User: The target is a tetratricopeptide repeat protein from Gammaproteobacteria, possibly just one domain: MRTRINEAILLRKRGSHKESRQLLRTVLANSFYAASAHLNIAWSYDNEGKEQQAIEHYRLALKGPLSPNERFDALFGLASTYRSLGCYEDALDYFQQTITEFPSNLETQPFYAMCLYPFNLKMQVSISENYP

The starting binder is a nanobody: QVQLVESGGGSVQAGGSLRLSCAASGSTSSLDTMAWFRQAPGKGREGVAVIGSGTHYADAVKGRFTISQDNAKNTLYLQMNSLKPEDTAMYYCAAATQDRGIHGYFFSFAYDYWGQGTQVTVSS

Modelled complex:
Amino acid sequence: MRTRINEAILLRKRGSHKESRQLLRTVLANSFYAASAHLNIAWSYDNEGKEQQAIEHYRLALKGPLSPNERFDALFGLASTYRSLGCYEDALDYFQQTITEFPSNLETQPFYAMCLYPFNLKMQVSISENYP
Amino acid sequence: QVQLVESGGGSVQAGGSLRLSCAASGSTSSLDTMAWFRQAPGKGREGVAVIGSGTHYADAVKGRFTISQDNAKNTLYLQMNSLKPEDTAMYYCAAATQDRGIHGYFFSFAYDYWGQGTQVTVSS
């Protein structure tokens, strides 16, 4: 199973995204490796700009066992994909969770900050429209 | 264990071209993802172009810059065409031992090794 995940990573790097995901799907029945396979499926979708499909698989990866590095990558990837979609509330929530679980990684904080202005602008417009 | 050395920087007029090179030496078989970053005076370091799962470019350079590599020579290249004054920066080669996904490609936390940089100056 780990060998299949490694092969799928090579396929993704060559741009063979559909083939990569097909191979990763053969791993999903194995509960020990399924979370890592979902993470790699999510990355494959993100590389093609298919954010909604990527989100589904990031979420599935986070439900299973991931190494610390894989968990960071899943949380950060999910937050970043939400930000790309303009889903700033969800992006802020997952960037905050990333910071909470991995506080020594100071580079996450600028990504959280990049969501604050567009989120606050949305809130300011909504508040302004409700003020007579 | 990996050393990265940039070359090919210099001064050029706007509209001109430069080709940057990055020679990698040492434990180069462990490298997975390679990239070019740049840093203008008073600004943060920003990603420019990446070879990882495919090639990727910052919006500001798409269509003008081309990243490539020669695995036999362990050399990364950046062909920069139609240069603008805002491209003036110190350009850095970076390399990573793991591909940590597309969202990290343009950010320094994804890279383990860095060169010393080569200056590119574009005059109007």
């Amino acid at each position: 199973m780990r060998t299949r995940i490694n092969e799928a990573i090579l396929l993704r790097k060559r741009g063979s995204h559909k083939e990569s995901r097909q191979l990763l799907r053969t791993v999903l029945a194995n509960s020990f490796y399924a979370a890592s396979a979902h993470l790699n499926i999510a990355w494959s979708y993100d590389n093609e700009g298919k954010e909604q499909q990527a989100i589904e698989h990031y979420r599935l990866a986070l439900k299973g066992p991931l190494s610390p590095n894989e968990r960071f990558d899943a949380l950060f990837g999910l937050a970043s994909t939400y930000r790309s979609l303009g889903c700033y509330e969800d992006a802020l929530d997952y960037f905050q969770q990333t910071i909470t679980e991995f506080p020594s990684n100071l580079e996450t904080q600028p990504f959280y900050a990049m969501c604050l202005y567009p989120f606050n602008l949305k809130m300011q417009v909504s508040i302004s429209e409700n003020y007579p | 264990q990996v050393q990265l050395v940039e070359s090919g920087g210099g001064s050029v007029q706007a509209g001109g071209s430069l080709r940057l090179s990055c020679a990698a030496s040492g434990s180069t078989s462990s490298l997975d993802t390679m990239a070019w970053f740049r840093q203008a005076p008073g600004k943060g370091r920003e990603g420019v172009a990446v070879i990882g799962s495919g090639t990727h470019y910052a919006d500001a350079v798409k269509g003008r810059f081309t990243i490539s590599q020669d695995n036999a020579k362990n050399t990364l290249y950046l062909q920069m065409n139609s240069l603008k004054p805002e491209d003036t920066a110190m350009y850095y080669c970076a390399a990573a031992t793991q591909d940590r996904g597309i969202h990290g490609y343009f950010f320094s936390f994804a890279y383990d090794y860095w060169g010393q940089g080569t200056q590119v100056t574009v005059s109007s």

How does it sit?

Expert: It has no reliably predicted position on the target. Every structure and binding effect here is a computed prediction, not a measurement. Numbering runs sequentially along each chain, with no antibody scheme. Each round makes swaps in the baseline, the best binder so far.

User: What does Phe107 to Gly, in CDR3, do?

Expert: Predicted affinity falls. Neither version settles on the target, so contacts offer no explanation.

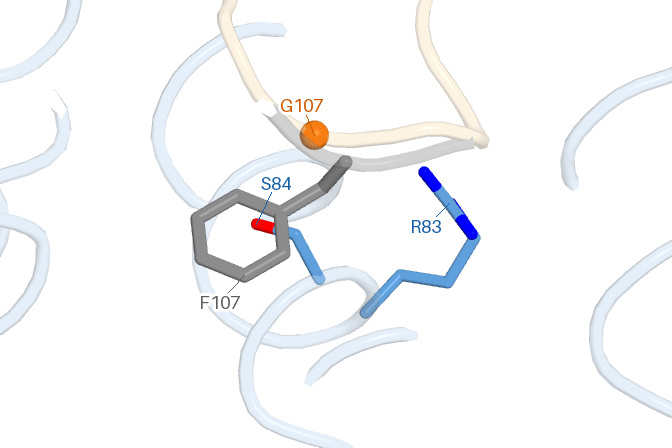
Phe107 to Gly, with the old binder overlaid on the new pose, shows the old side chain in gray, the new in orange and target Arg83 and Ser84 in blue. Each close-up shows one of several predicted models, with close polar atoms joined by dashes; only those that persist from model to model count as bonds in the text.

User: And Asp99 to Trp, in the same loop?

Expert: It ranks lower. Trading a negative charge for a large ring leaves the placement uncertain.

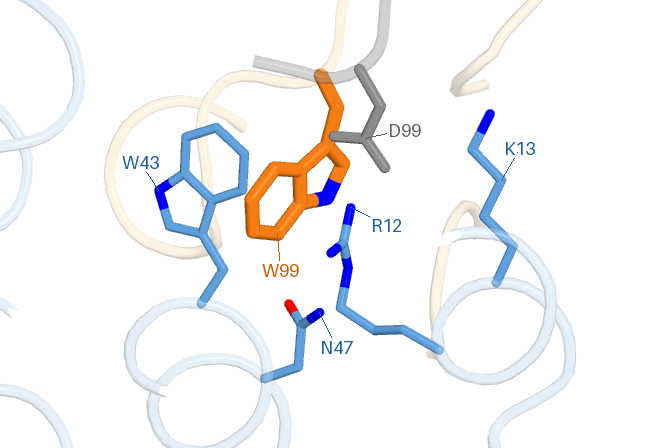
Asp99 to Trp is shown with target Arg12, Lys13, Trp43 and Asn47.

User: What about Phe107 to Trp?

Expert: This is predicted to bind worse. Like removing the ring, enlarging it yields no dependable pose.

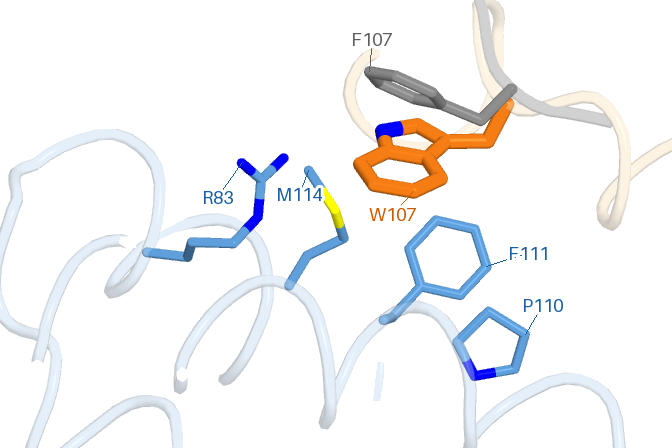
Phe107 to Trp appears with target Arg83, Pro110, Phe111 and Met114, the old binder overlaid on the new pose.

User: Ile102 to Asn, also in CDR3?

Expert: The polar replacement is predicted to diminish binding, and there is still no clear interface to interpret.

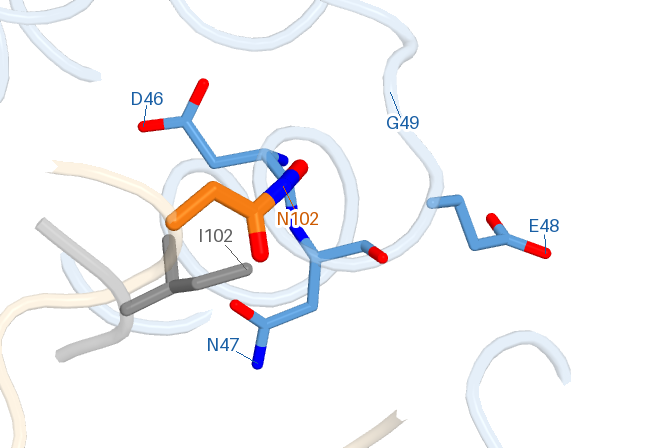
Ile102 to Asn is shown with target Asp46, Asn47 and Glu48.

User: How does Ser53 to Trp, in CDR2, fare?

Expert: It ranks lower, with the nanobody's position unresolved. The starting design remains the baseline.

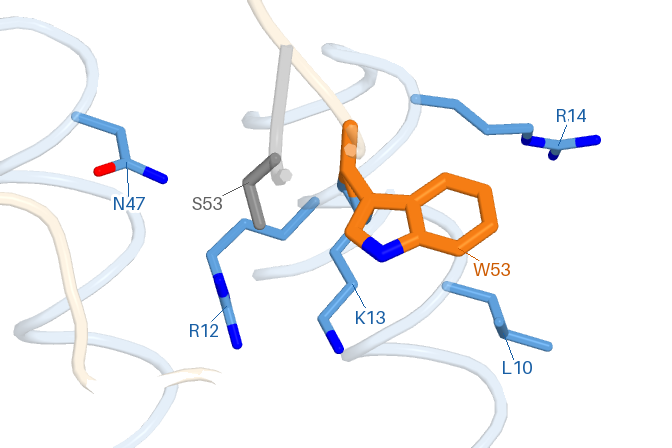
Ser53 to Trp appears with target Arg12, Lys13 and Asn47.

User: And Ile102 to Pro?

Expert: Predicted affinity rises sharply. The nanobody now adopts a definite pose, with its Pro102 resting against target Trp43. Proline restricts the backbone and stacks well on aromatic rings, so it may hold CDR3 in a shape that suits this surface. This becomes the baseline.

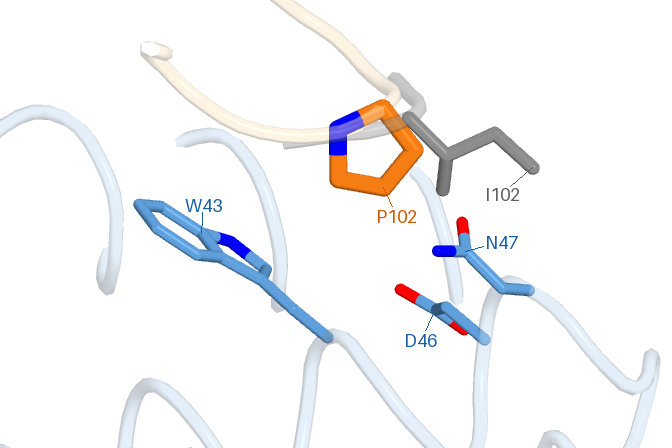
Ile102 to Pro is shown with target Trp43, Asp46 and Asn47.

User: What if Ser53 to Thr, Arg100 to Val, Phe107 to Leu and Ser108 to Gly come together?

Expert: The combination is predicted to bind worse and is dropped. Binder Arg100 pairs with target Asp73, a salt bridge that valine cannot make. Binder Leu107 keeps target Phe72, Phe76 and Glu107 but loses Thr108 and Phe111. Binder Gly108 retains only the backbone hydrogen bond to target Glu107, and binder Thr53 merely grazes target Lys13. New contacts elsewhere, including to target Asp46, apparently do not compensate, though no single swap can be blamed.

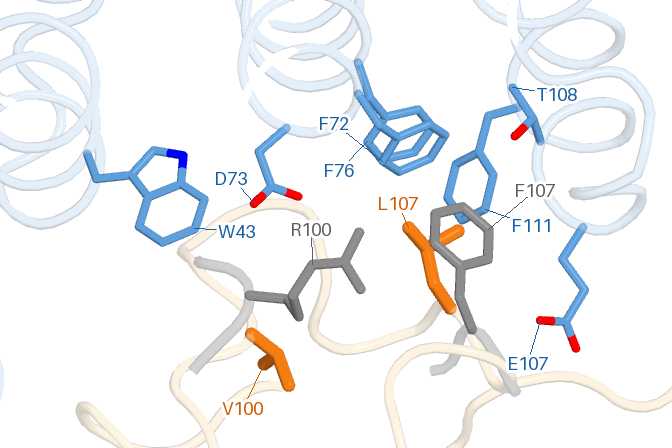
Phe107 to Leu and Arg100 to Val appear with target Trp43, Phe72, Asp73, Phe76 and Phe111.

User: How about Asp32 to Trp in CDR1, with Ser53 to Asp, Pro102 to Thr and Phe107 to Tyr?

Expert: This ranks far lower and has no trustworthy pose. The swaps disturb binder Asp32's salt bridge to target Lys13, the proline against target Trp43, and other contacts besides. Their effects cannot be separated.

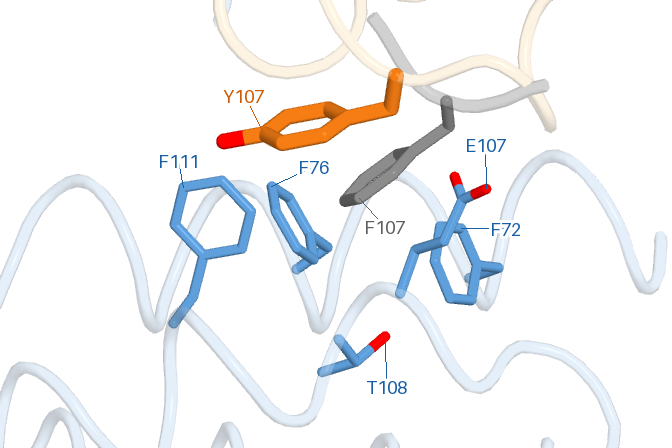
Phe107 to Tyr is shown with target Phe72, Phe76, Glu107 and Phe111.

User: And Phe109 to Ser alone, in CDR3?

Expert: Predicted affinity falls steeply, and the placement becomes uncertain. Binder Phe109 lies against target Phe72, Asn105 and Glu107, and this baseline seems to depend on that ring. The phenylalanine stays.

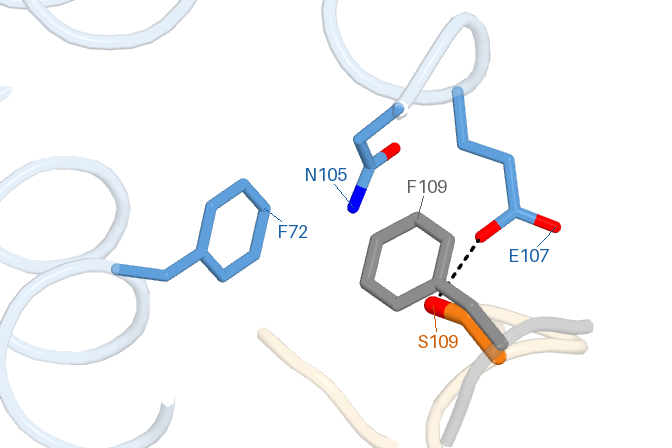
Phe109 to Ser appears with target Phe72, Asn105 and Glu107.

User: What about Phe109 to Ser together with Asp32 to Ser, Gly52 to Asn and Gly104 to Ala?

Expert: That set is predicted to boost binding and becomes the baseline. Binder Ser109 replaces ring packing with backbone and side-chain hydrogen bonds to target Glu107. Binder Ser32 gives up the salt bridge to target Lys13, while binder Asn52 brushes target Asn47 and binder Ala104 brushes target Asp73 and Phe76.

Elsewhere, binder Asp59 gains a salt bridge to target Arg83, and binder Ser53 hydrogen-bonds to target Arg12's backbone. Replacing glycines may steady the loops, but no companion swap is isolated. The serine's value at binder position 109 evidently depends on its context.

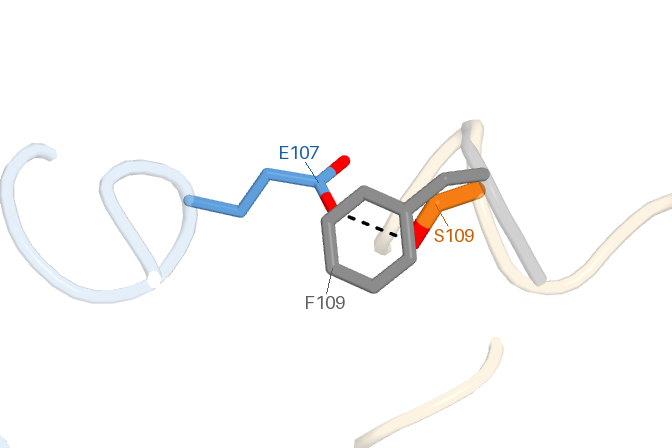
Phe109 to Ser is shown with target Glu107, the old binder overlaid on the new pose.

User: What does Pro102 to Lys do?

Expert: It is predicted to bind much worse, with no settled pose. Binder Pro102 nestles against target Trp43, Asp46 and Asn47. Lysine could in principle pair with the aspartate, but the compact, rigid ring appears to matter more, and it stays.

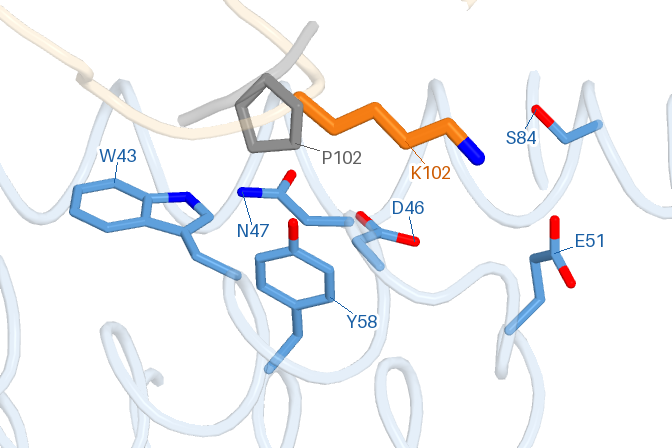
Pro102 to Lys appears with target Trp43, Asp46, Asn47 and Tyr58.

User: And His56 to Gly in CDR2, with Asp99 to Glu, Arg100 to Asn and Gly101 to Ser?

Expert: Predicted affinity falls a long way, and the pose is lost. In the baseline, binder Asp99 forms a salt bridge with target Arg12, and binder Arg100 with target Asp73. Glutamate lengthens the first side chain, and asparagine removes the second's charge. Either could matter, as could the swaps at the lightly touching His56 and Gly101. None is kept.

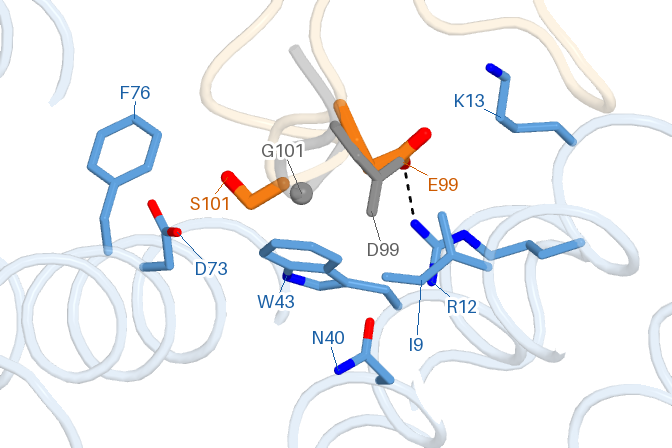
Asp99 to Glu and Gly101 to Ser are shown with target Ile9, Arg12, Lys13, Trp43 and Asp73.

User: What about Phe107 to Leu by itself?

Expert: It ranks higher and is carried forward. Binder Leu107 keeps contact with target Phe72, Phe76, Glu107 and Phe111, giving up only Thr108. A branched hydrophobic side chain may fit among those rings more comfortably than another ring. The earlier group containing this swap was therefore a poor guide to it, though the baseline has also changed.

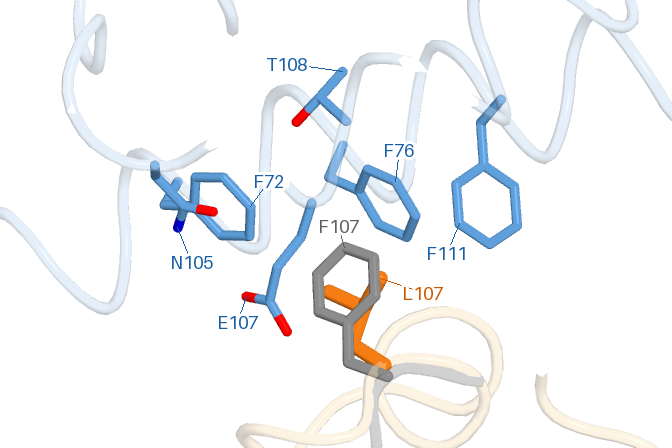
Phe107 to Leu appears with target Phe72, Phe76, Glu107, Thr108 and Phe111.

User: And Thr33 to Ala, in CDR1?

Expert: Predicted affinity rises, making this the baseline. Neither side chain consistently touches the target, so the effect is probably indirect. Binder Ser32 gains a hydrogen bond to target Lys13, binder Asn52 gains one to target Asn47, and binder His56 closes against that same asparagine. The smaller residue may let the neighbouring loops settle.

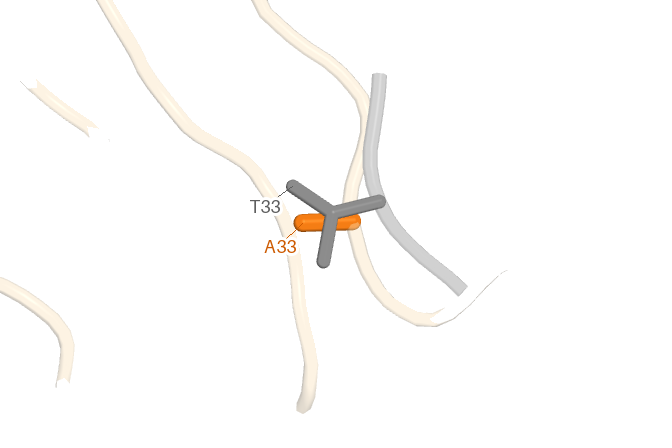
Thr33 to Ala is shown with no target residue close enough to draw.

User: How does Ser53 to Asp do alone?

Expert: It ranks about the same, so the serine stays. Binder Ser53 hydrogen-bonds to target Arg12's backbone and leans on target Lys13. Aspartate exchanges that hydrogen bond for a salt bridge to Arg12 and also reaches target Asn47. The trade looks even, perhaps because an exposed charge pair competes with water.

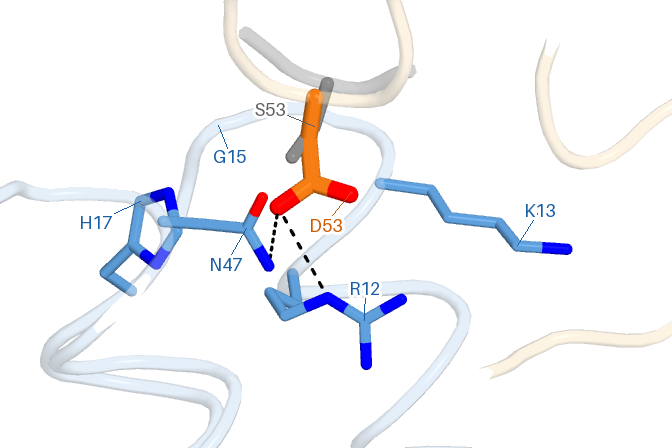
Ser53 to Asp appears with target Arg12, Lys13 and Asn47.

User: What about Phe106 to Val, in CDR3?

Expert: It is predicted to diminish binding greatly and is not kept. Binder Phe106 meets target Phe111, while valine touches both that residue and target Phe76. Binder His56 loses its packing on target Asn47, as binder Ser53 gains a hydrogen bond there. These contacts hardly explain so large a drop, but the ring may provide aromatic packing or loop support that valine cannot.

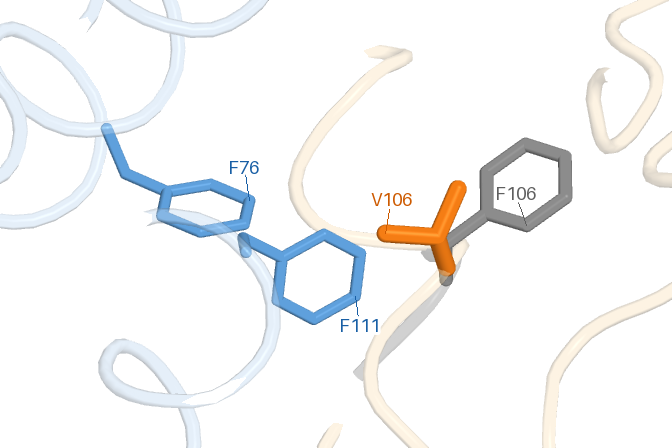
Phe106 to Val is shown with target Phe76 and Phe111.

User: And Asn52 to Tyr, in CDR2?

Expert: This is predicted to bind worse, so the asparagine stays. Binder Tyr52 still hydrogen-bonds to target Asn47 and adds packing there, and binder Ser53 and Ser108 gain hydrogen bonds. However, binder Pro102 loses contact with that target asparagine, suggesting that the bulky ring crowds it away.

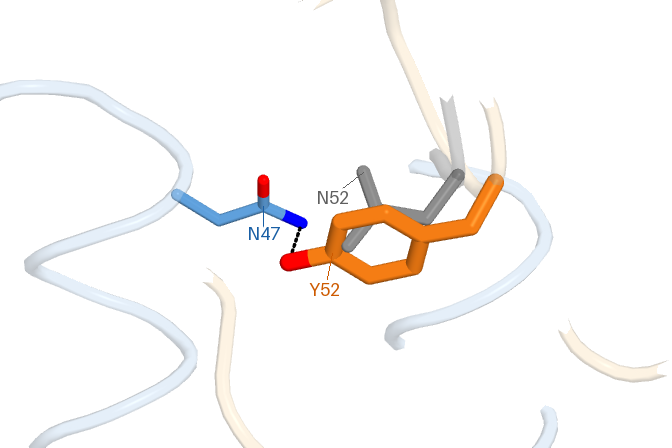
Asn52 to Tyr appears with target Asn47.

User: Which design is best overall?

Expert: It combines Asp32 to Ser, Thr33 to Ala, Gly52 to Asn, Ile102 to Pro, Gly104 to Ala, Phe107 to Leu and Phe109 to Ser. It ranks far higher than the start, with a confidently predicted interface.

Its sequence is: QVQLVESGGGSVQAGGSLRLSCAASGSTSSLSAMAWFRQAPGKGREGVAVINSGTHYADAVKGRFTISQDNAKNTLYLQMNSLKPEDTAMYYCAAATQDRGPHAYFLSSAYDYWGQGTQVTVSS

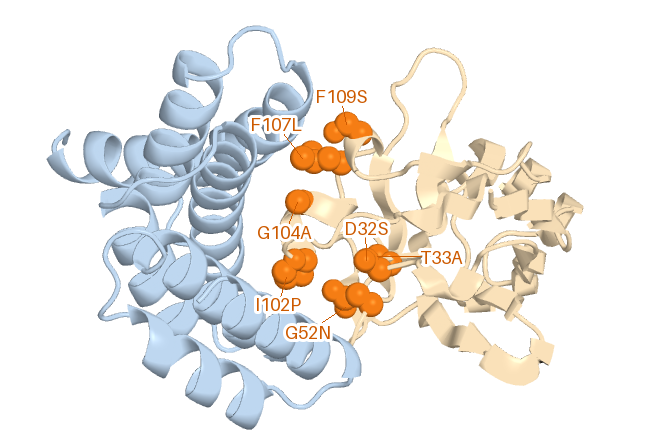
The whole final complex shows the target in pale blue, the binder in pale orange and side chains that differ from the start as orange spheres.

User: What does this target want from a binder?

Expert: The predictions favor a shaped CDR3 against the target's helices, with proline at binder position 102 beside target Asp46 and Asn47. The target's aromatic patch of Phe72, Phe76 and Phe111 takes hydrophobic partners: leucine at binder 107 and phenylalanine at 106. Binder His103, never varied, hydrogen-bonds to target Asp46 and Thr81 and lies against Phe76.

Around these, the favored design matches charges, pairing binder Asp99, Arg100 and Asp59 with target Arg12, Asp73 and Arg83, respectively, although none of these bridges is tested alone. Polar side chains supply hydrogen bonds: binder Ser32 to target Lys13, Ser53 to target Arg12, Asn52 and His56 to target Asn47, and Ser109 to target Glu107. A small alanine at binder 33 seems to help indirectly.

The predictions argue against replacing the binder's proline, shrinking its Phe106 to valine, putting a bulky ring at its position 52, or removing its Phe109 without accompanying swaps. Extra contacts alone do not guarantee higher predicted affinity.